The target is a COG4315 family predicted lipoprotein from Kribbella, or possibly one domain of it: MPPTEAPGTTPPGDDGTERAVVVKGGTTKLGPTAVDAEGFTLYLSTLDGTDPPVSVCNTKTCLSAWKPVYVRDGAPVAGAGVEQSKLGTVVRRDKDVQATLGGWPLYRFAKDQKPGDVLGEGLKGTWHAISPEGKKAVASTP

The starting design is a 66-residue minibinder: SEEEELEEKRLNLDLIADAMLAAIREGSARRFFYHYDIMRRYGEAMGLREDAERRLRALMEAFRRA

The predicted pose of the binder on its target:
């Protein structure tokens, strides 16, 4: 009676596919932008704190739109364009651990549909794509 | 519900207050005032301005006494 599902296929990214949280440099229409392993834009909220990090996106309404970048095991891993020393973590109110960049708790925006989307930029005047250096992605010209 | 969301927002004020209290214990005026600004802005954004201001007055008193 073989199982139709191997034990390592139930929890997504947990058992047989250990996935480090990766934060790397990418490019969007805003310029250099930090992205996750799949290339999706990462965001900060200016209502969060950075030293020490404090995440205040904890209500059901906030979490329905803004998905924390959770760290399951170990520490977040820097990809190309991001310095490992700028990555860190914050323990959320519910005890889950969230990745930070430059002290900013990191999020995905639920309505971004593909890499390069920045549909969350500027929402409520507080949400901004984060640069690979851990600052608001600034559309300033060189 | 609105009541549950409002309570979650008040719990977020507690998180910011905890950071400010930690700054007091560390003797860090910079971190205290950094989070002071966070609490003020969060309160305004979430419709909790008076609650935030009340908390900020109490935290400022604690800061001055430290």
């Amino acid at each position: 009676m073989p199982p139709t599902e191997a034990p390592g296929t139930t929890p997504p990214g947990d058992d047989g596919t250990e996935r480090a949280v990766v934060v790397k440099g990418g490019t969007t229409k805003l310029g250099p932008t930090a992205v996750d392993a799949e290339g999706f834009t990462l965001y900060l909220s200016t209502l969060d704190g950075t030293d020490p990090p404090v995440s205040v996106c904890n209500t059901k309404t906030c979490l329905s739109a803004w998905k924390p970048v959770y760290v399951r095991d170990g520490a977040p891993v820097a990809g190309a364009g991001v310095e490992q020393s700028k990555l860190g973590t914050v323990v959320r109110r519910d005890k889950d651990v969230q990745a930070t960049l430059g002290g900013w708790p990191l999020y995905r925006f639920a309505k971004d549909q593909k890499p390069g989307d920045v549909l969350g930029e500027g929402l409520k005047g507080t949400w901004h794509a984060i640069s690979p250096e851990g600052k608001k992605a600034v559309a300033s010209t060189p | 519900s609105e009541e549950e969301e409002l309570e979650e927002k008040r719990l977020n004020l507690d998180l910011i207050a905890d950071a400010m209290l930690a700054a007091i214990r560390e003797g860090s005026a910079r971190r205290f005032f950094y989070h002071y600004d966070i609490m003020r802005r969060y309160g305004e954004a979430m419709g909790l301005r008076e609650d935030a201001e009340r908390r900020l007055r109490a935290l400022m008193e604690a800061f001055r006494r430290a």

The site is mostly loop. The binder's first helix lies against target residues Val56 to Thr61 and the nearby Arg93, while its second follows the target loop from Thr46 to Asp51. Every binder residue discussed here is numbered 45 or lower, and every target residue 46 or higher.

All structures and changes in binding described here are computed, not measured. Each variant is made from the best design so far, called the reference, and compared with it.

What does L15M do in the first helix? It is predicted to bind far worse. Leu15 rests against the target's Arg93, and methionine keeps that contact while also reaching Val56. The contacts don't explain the drop, though a flexible chain may fill this space less well than a branched one.

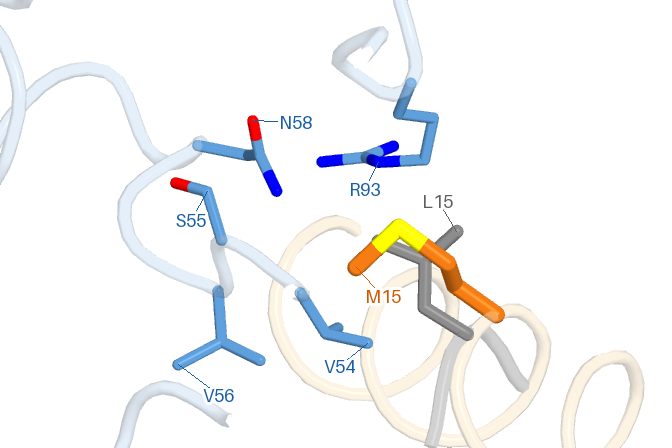
L15M near the target's Val54, Val56 and Arg93, with the old side chain in gray, the new one in orange and target residues in blue. Only one of the repeated predictions is pictured each time, with dashes for its possible hydrogen bonds; a bond that most other predictions lack is treated as absent in the text.

How do E5R and I38V fare together? The pair scores below the reference. In the first helix, Glu5 hydrogen bonds to the target's Thr59 and Thr61 and to the backbone of Lys60 and Thr61. Arginine holds none of these, and the binder's Glu8 also loses its salt bridge to Arg93. In the second helix, Val38 settles against Gly49, which isoleucine only grazed. The lost polar contacts are the likelier cause, but neither substitution is tested alone.

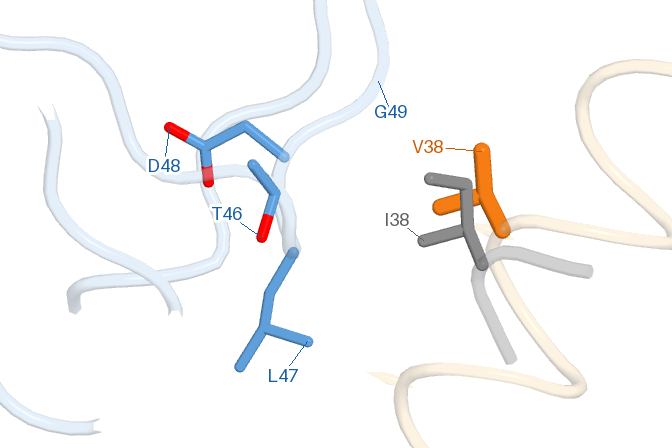
I38V beside target residues Thr46 to Gly49.

What happens with L11D, in the first helix? The predicted effect is strongly negative. Leu11 leans on the target's Arg93, and aspartate adds a salt bridge to it, but the binder's Asn12 loses its own hydrogen bond to that arginine. The new charge may be drawing Arg93 away from a more useful partner.

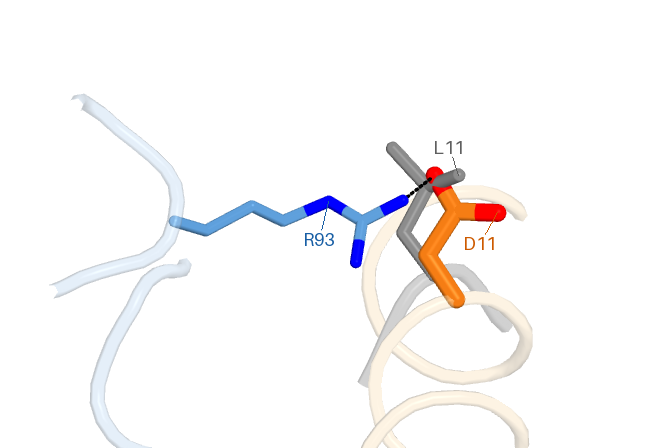
L11D and the target's Arg93.

And L11M combined with R31Q? This variant is predicted to bind more weakly. Methionine lies against Arg93 much as leucine does. In the second helix, Gln31 still touches the target's Asp51, but offers a neutral hydrogen bond where arginine made a salt bridge. Losing that charge pairing plausibly costs something, although the methionine could contribute.

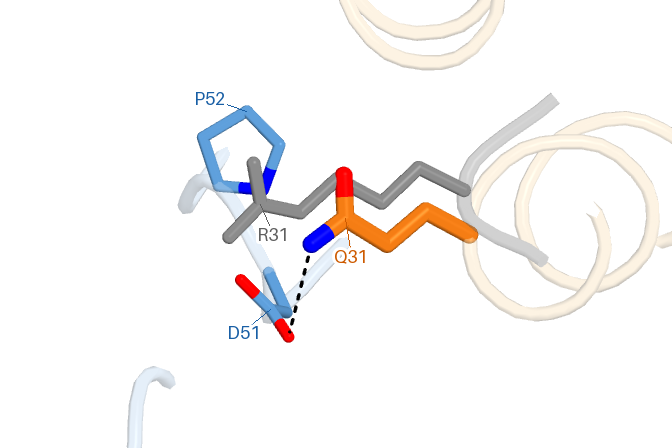
R31Q next to the target's Asp51 and Pro52.

What about R30F, one position earlier in the second helix? It is predicted to be damaging. Arg30 also forms a salt bridge with the target's Asp51, whereas phenylalanine finds no lasting partner. An aromatic ring seems a poor substitute for a positive charge beside this acid.

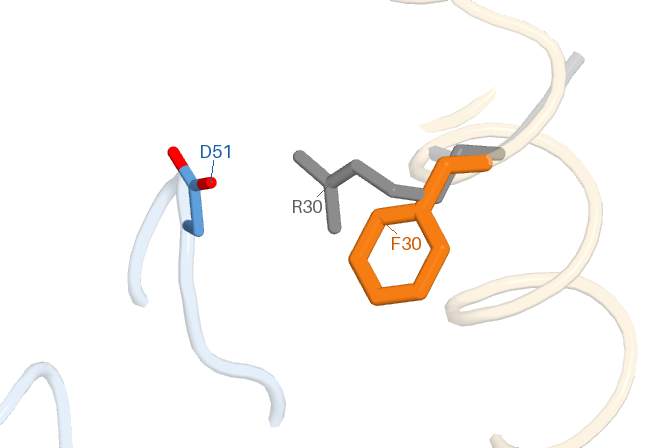
R30F and the target's Asp51.

Where does R31W leave the design? It scores far below the reference. Arg31 both lies against Asp51 and pairs with its charge, and with tryptophan the binder can no longer be placed reliably on the target. Lost charge and added bulk are both possible reasons.

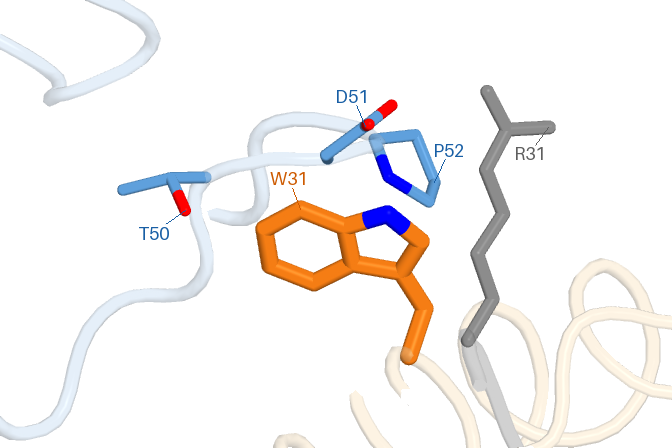
R31W by the target's Thr50, Asp51 and Pro52.

How does E5Y compare? Predicted binding is much weaker. The modelled complex is too uncertain to read contacts from, but tyrosine removes the carboxylate that accepts hydrogen bonds around the target's Thr59 to Thr61. Together with the earlier arginine variant, this suggests that the spot suits an acid.

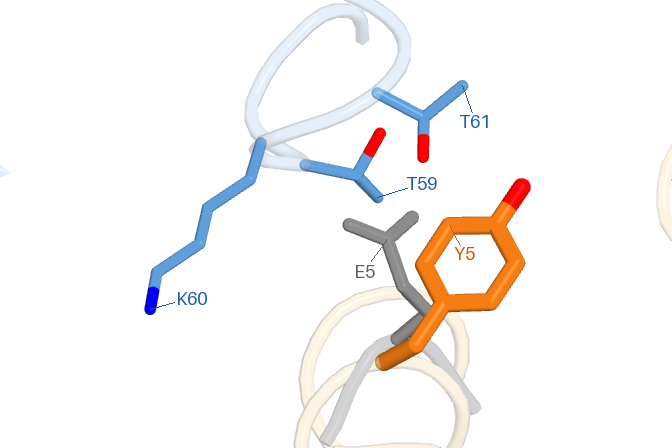
E5Y at the target's Thr59, Lys60 and Thr61.

What comes of pairing L11K with A45Q? The pair is predicted to be advantageous and becomes the reference. Lys11 lies along the target's Arg93, as leucine did. In the second helix, Ala45 only brushed Leu47, and the longer glutamine also comes lightly within reach of Lys124 and Thr126. The binder's Arg41 gains contact with Leu47 too. These small shifts don't reveal which substitution matters.

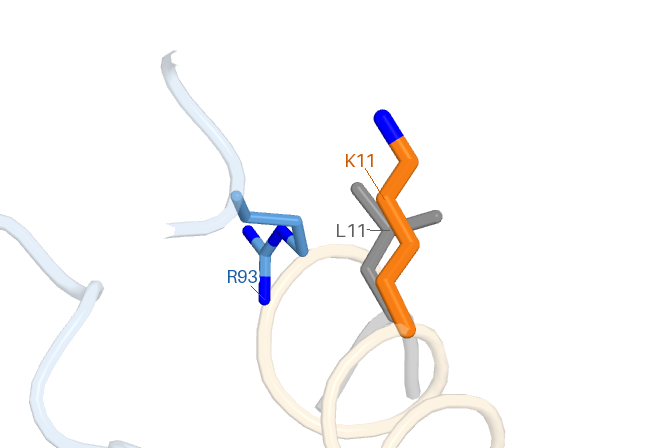
L11K alongside the target's Arg93.

What is the effect of Y34R, in the second helix? It is predicted to bind better and is carried forward. Tyr34 covers the target's Gly49 and hydrogen bonds to the side chain and backbone of Thr50. Arginine keeps only a hydrogen bond to Thr50, while the binder's His35 gains one to the backbone of Pro52. Extra positive charge near the acidic Asp48 and Asp51 may help, though Arg34 makes no salt bridge in this model.

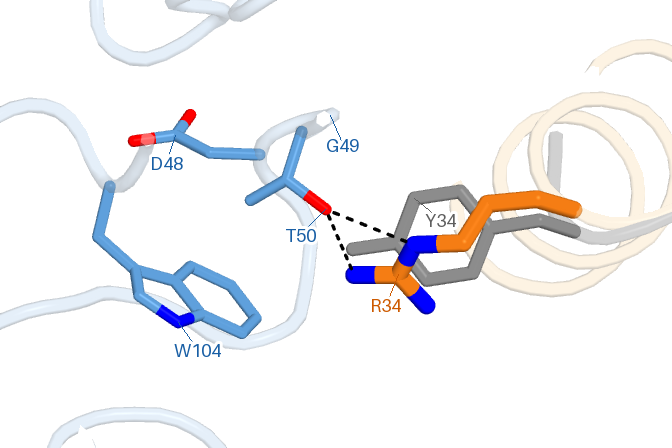
Y34R among the target's Asp48, Gly49, Thr50 and Trp104.

What about Y42R, further along the same helix? The substitution is predicted to be severely damaging. Tyr42 sits against the target's Leu47 and Val56, and with arginine no dependable binding position emerges. These nonpolar side chains probably suit a ring much better than a charged group.

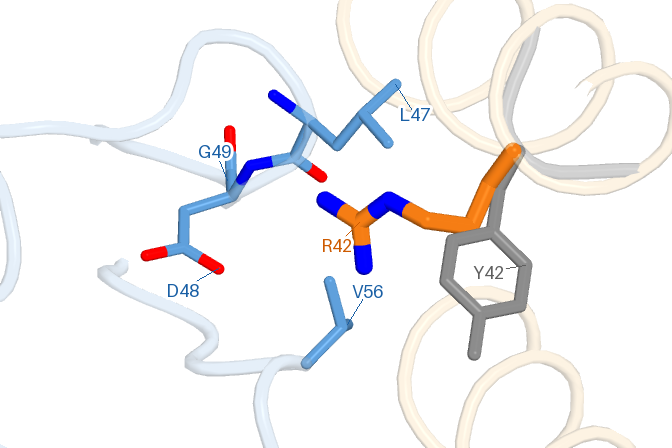
Y42R near the target's Leu47 and Val56, with the variant laid onto the earlier design's pose.

How does the first helix respond to N12Y? The variant is predicted to bind far more weakly. Asn12 nestles against the target's Val56 and hydrogen bonds to its backbone, to Asn58 and to Arg93. Tyrosine leaves the placement of the binder uncertain, presumably because it is too large for this snug polar niche.

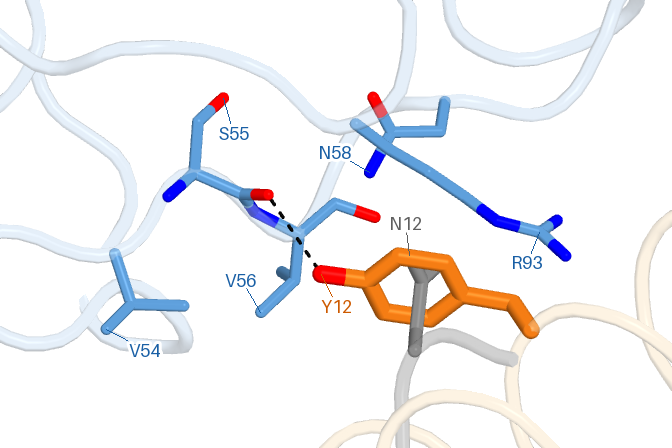
N12Y facing the target's Val56, Asn58 and Arg93.

What does R41A change? It is predicted to be tolerated, scoring about level with the reference, which stays as it is. Arg41, in the second helix, hydrogen bonds to the backbone of the target's Thr46, while alanine merely skims Leu47. That bond apparently adds little.

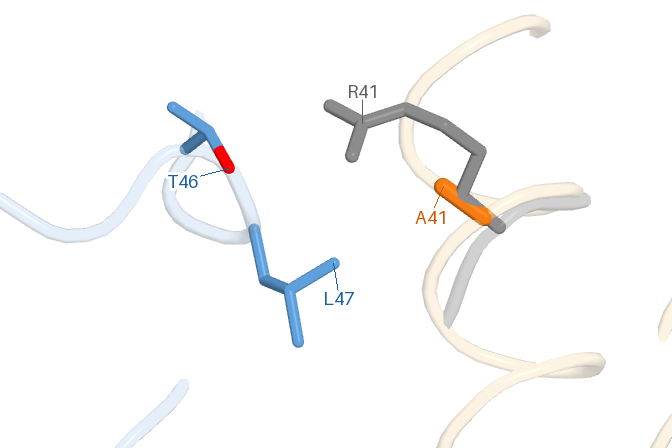
R41A beside the target's Thr46 and Leu47.

What do I16D and Q45F do together? They score far below the reference. Ile16, in the first helix, presses against the target's Val56, but aspartate gives this up and only grazes Val54. Phe45 keeps glutamine's contact with Leu47 and adds Thr126. Some contacts appear along the second helix, while Glu5 loses its bonds to Thr59 and the Lys60 backbone. Putting a charge in place of a nonpolar contact is the natural suspect, but the two effects cannot be separated.

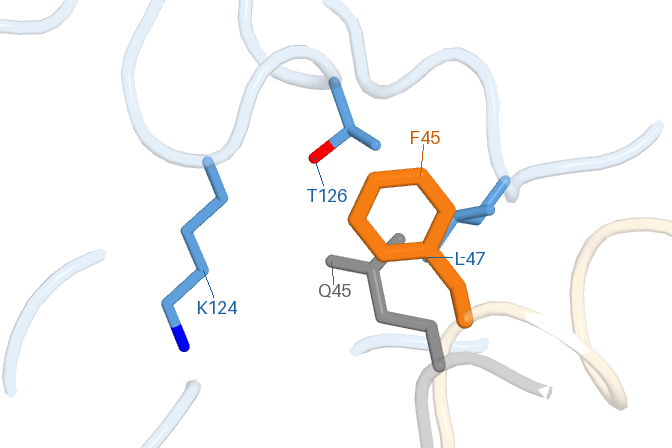
Q45F near the target's Leu47, Lys124 and Thr126.

How about E4D with N12Q, both in the first helix? The predicted effect is sharply negative, and the model gives no trustworthy arrangement of the complex. Glu4 has only a glancing contact with the target's Lys60, whereas Asn12 ties together Val56, Asn58 and Arg93. Glutamine's extra carbon may put the amide out of register, although E4D cannot be ruled out.

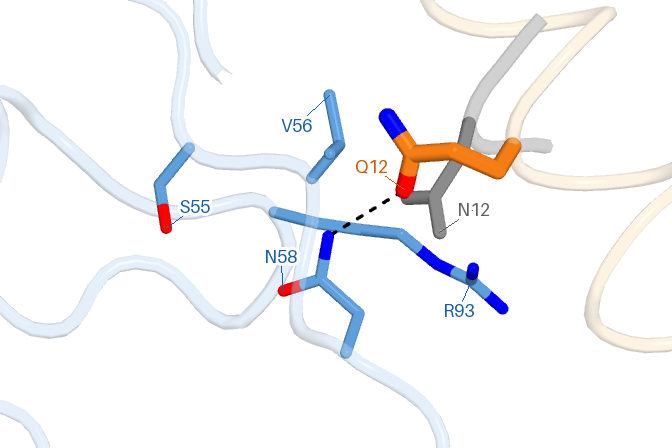
N12Q by the target's Val56, Asn58 and Arg93.

And N12D by itself? This variant is predicted to bind more tightly and takes over as the reference. Aspartate gives up the hydrogen bond to the Val56 backbone, but still touches Val56 and bonds to Asn58. The hydrogen bond to Arg93 becomes a salt bridge, even as the binder's Lys11 now sits close to that like charge. Keeping asparagine's size while adding a complementary charge probably explains the gain. The same residue scored far worse at position 11, so placement appears to matter.

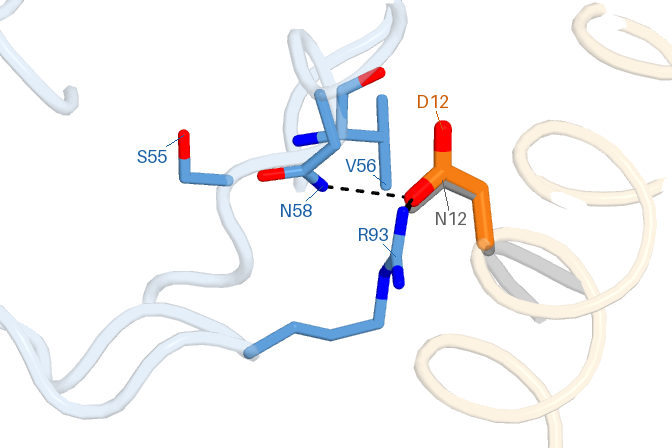
N12D with the target's Val56, Asn58 and Arg93.

What follows from H35F, in the second helix? The predicted effect is positive, and the substitution is kept. His35 touches the target's Pro52 and hydrogen bonds to its backbone. Phenylalanine loses that bond but spreads across Gly49, Pro52 and Val54, a nonpolar patch that seems to suit it. Nearby, Arg34 trades its Thr50 hydrogen bond for a salt bridge with Asp51, Gln45 bonds to the Lys124 backbone, and Ile38 loses contact with Asp48.

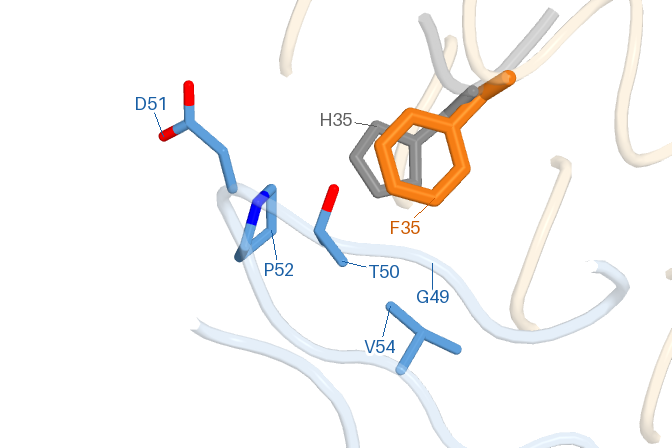
H35F against the target's Gly49, Pro52 and Val54.

What if K11L restores the original leucine? Predicted binding is essentially unchanged, so lysine stays. Both side chains lie against the target's Arg93, and removing the like charge brings no clear benefit. This hints that A45Q supplied the earlier joint gain, though the surroundings have changed since then.

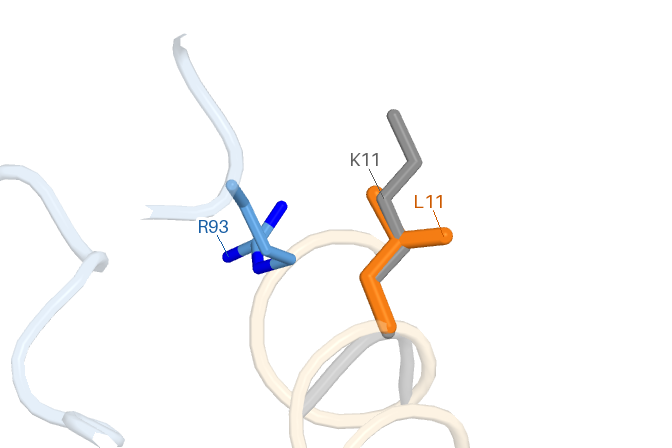
K11L next to the target's Arg93.

How do E8D and L21R fare, both in the first helix? The pair is predicted to be neutral and is not adopted. Like Glu8, Asp8 touches the target's Thr59 and forms a salt bridge with Arg93, though a hydrogen bond from the binder's backbone to Arg93 disappears. Position 21 has no persistent target contact as either leucine or arginine.

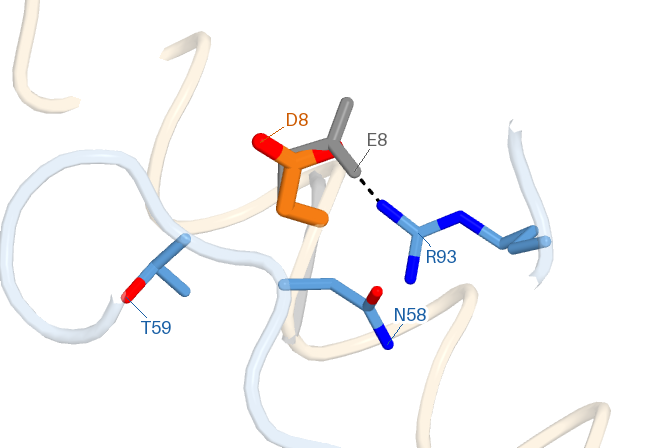
E8D near the target's Asn58, Thr59 and Arg93.

What does E8D do alone? It also scores about the same, leaving the reference in place. Here aspartate keeps the Thr59 contact but loses both the backbone hydrogen bond and the salt bridge to Arg93. That bridge may be dispensable now that the binder's Asp12 pairs with the same arginine.

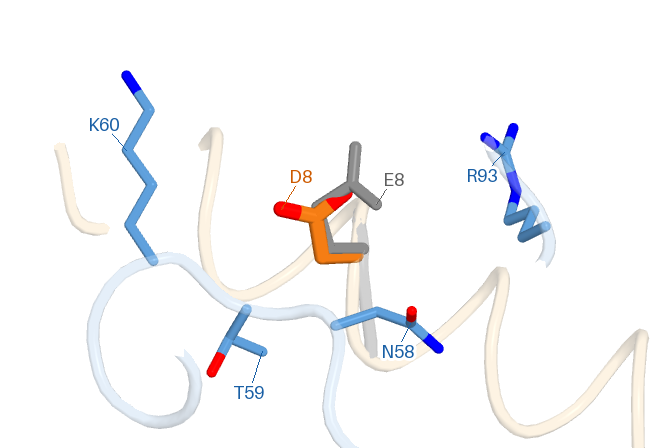
E8D beside the target's Thr59, Lys60 and Arg93.

The best design overall carries L11K, N12D, Y34R, H35F and A45Q. It is predicted to bind far better than the starting design, and its interface is modelled with confidence.

Its sequence is: SEEEELEEKRKDLDLIADAMLAAIREGSARRFFRFYDIMRRYGEQMGLREDAERRLRALMEAFRRA

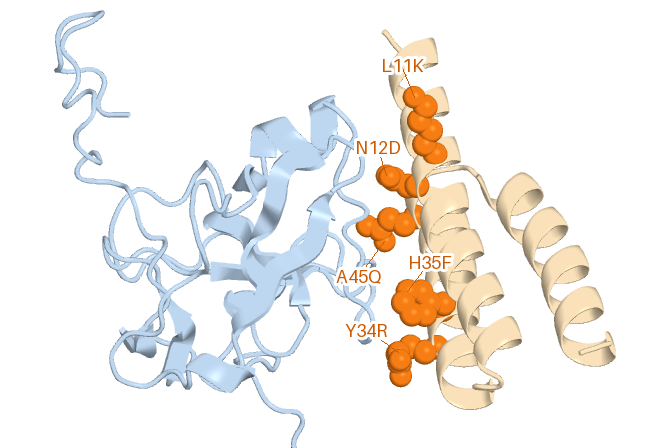
The final complex, with the target in pale blue, the binder in pale orange and the side chains that differ from the start as orange spheres.

So what does this target want? On the first helix, the predictions favor acids in particular places: glutamate at position 5 for the target's Thr59 to Thr61, and a compact aspartate at 12 for Asn58 and Arg93. Beside them, leucine at 15 and isoleucine at 16 provide nonpolar contact around Val54 and Val56. On the second helix, they favor arginines at 31 and 34 facing Asp51, phenylalanine at 35 over Gly49, Pro52 and Val54, and tyrosine at 42 against Val56. Arginine at 30 also beats phenylalanine, although its salt bridge is absent from the final model. Glutamine at 45 reaches Leu47 and the Lys124 backbone, but its benefit is never isolated.

There is some predicted freedom at position 8 for either acid, at 11 for leucine or lysine, at 21 for arginine and at 41 for alanine. The predictions disfavor large aromatic rings in the polar positions 5, 12, 30 and 31, aspartate at 11, methionine at 15, arginine at 42 and, less certainly, aspartate at 16.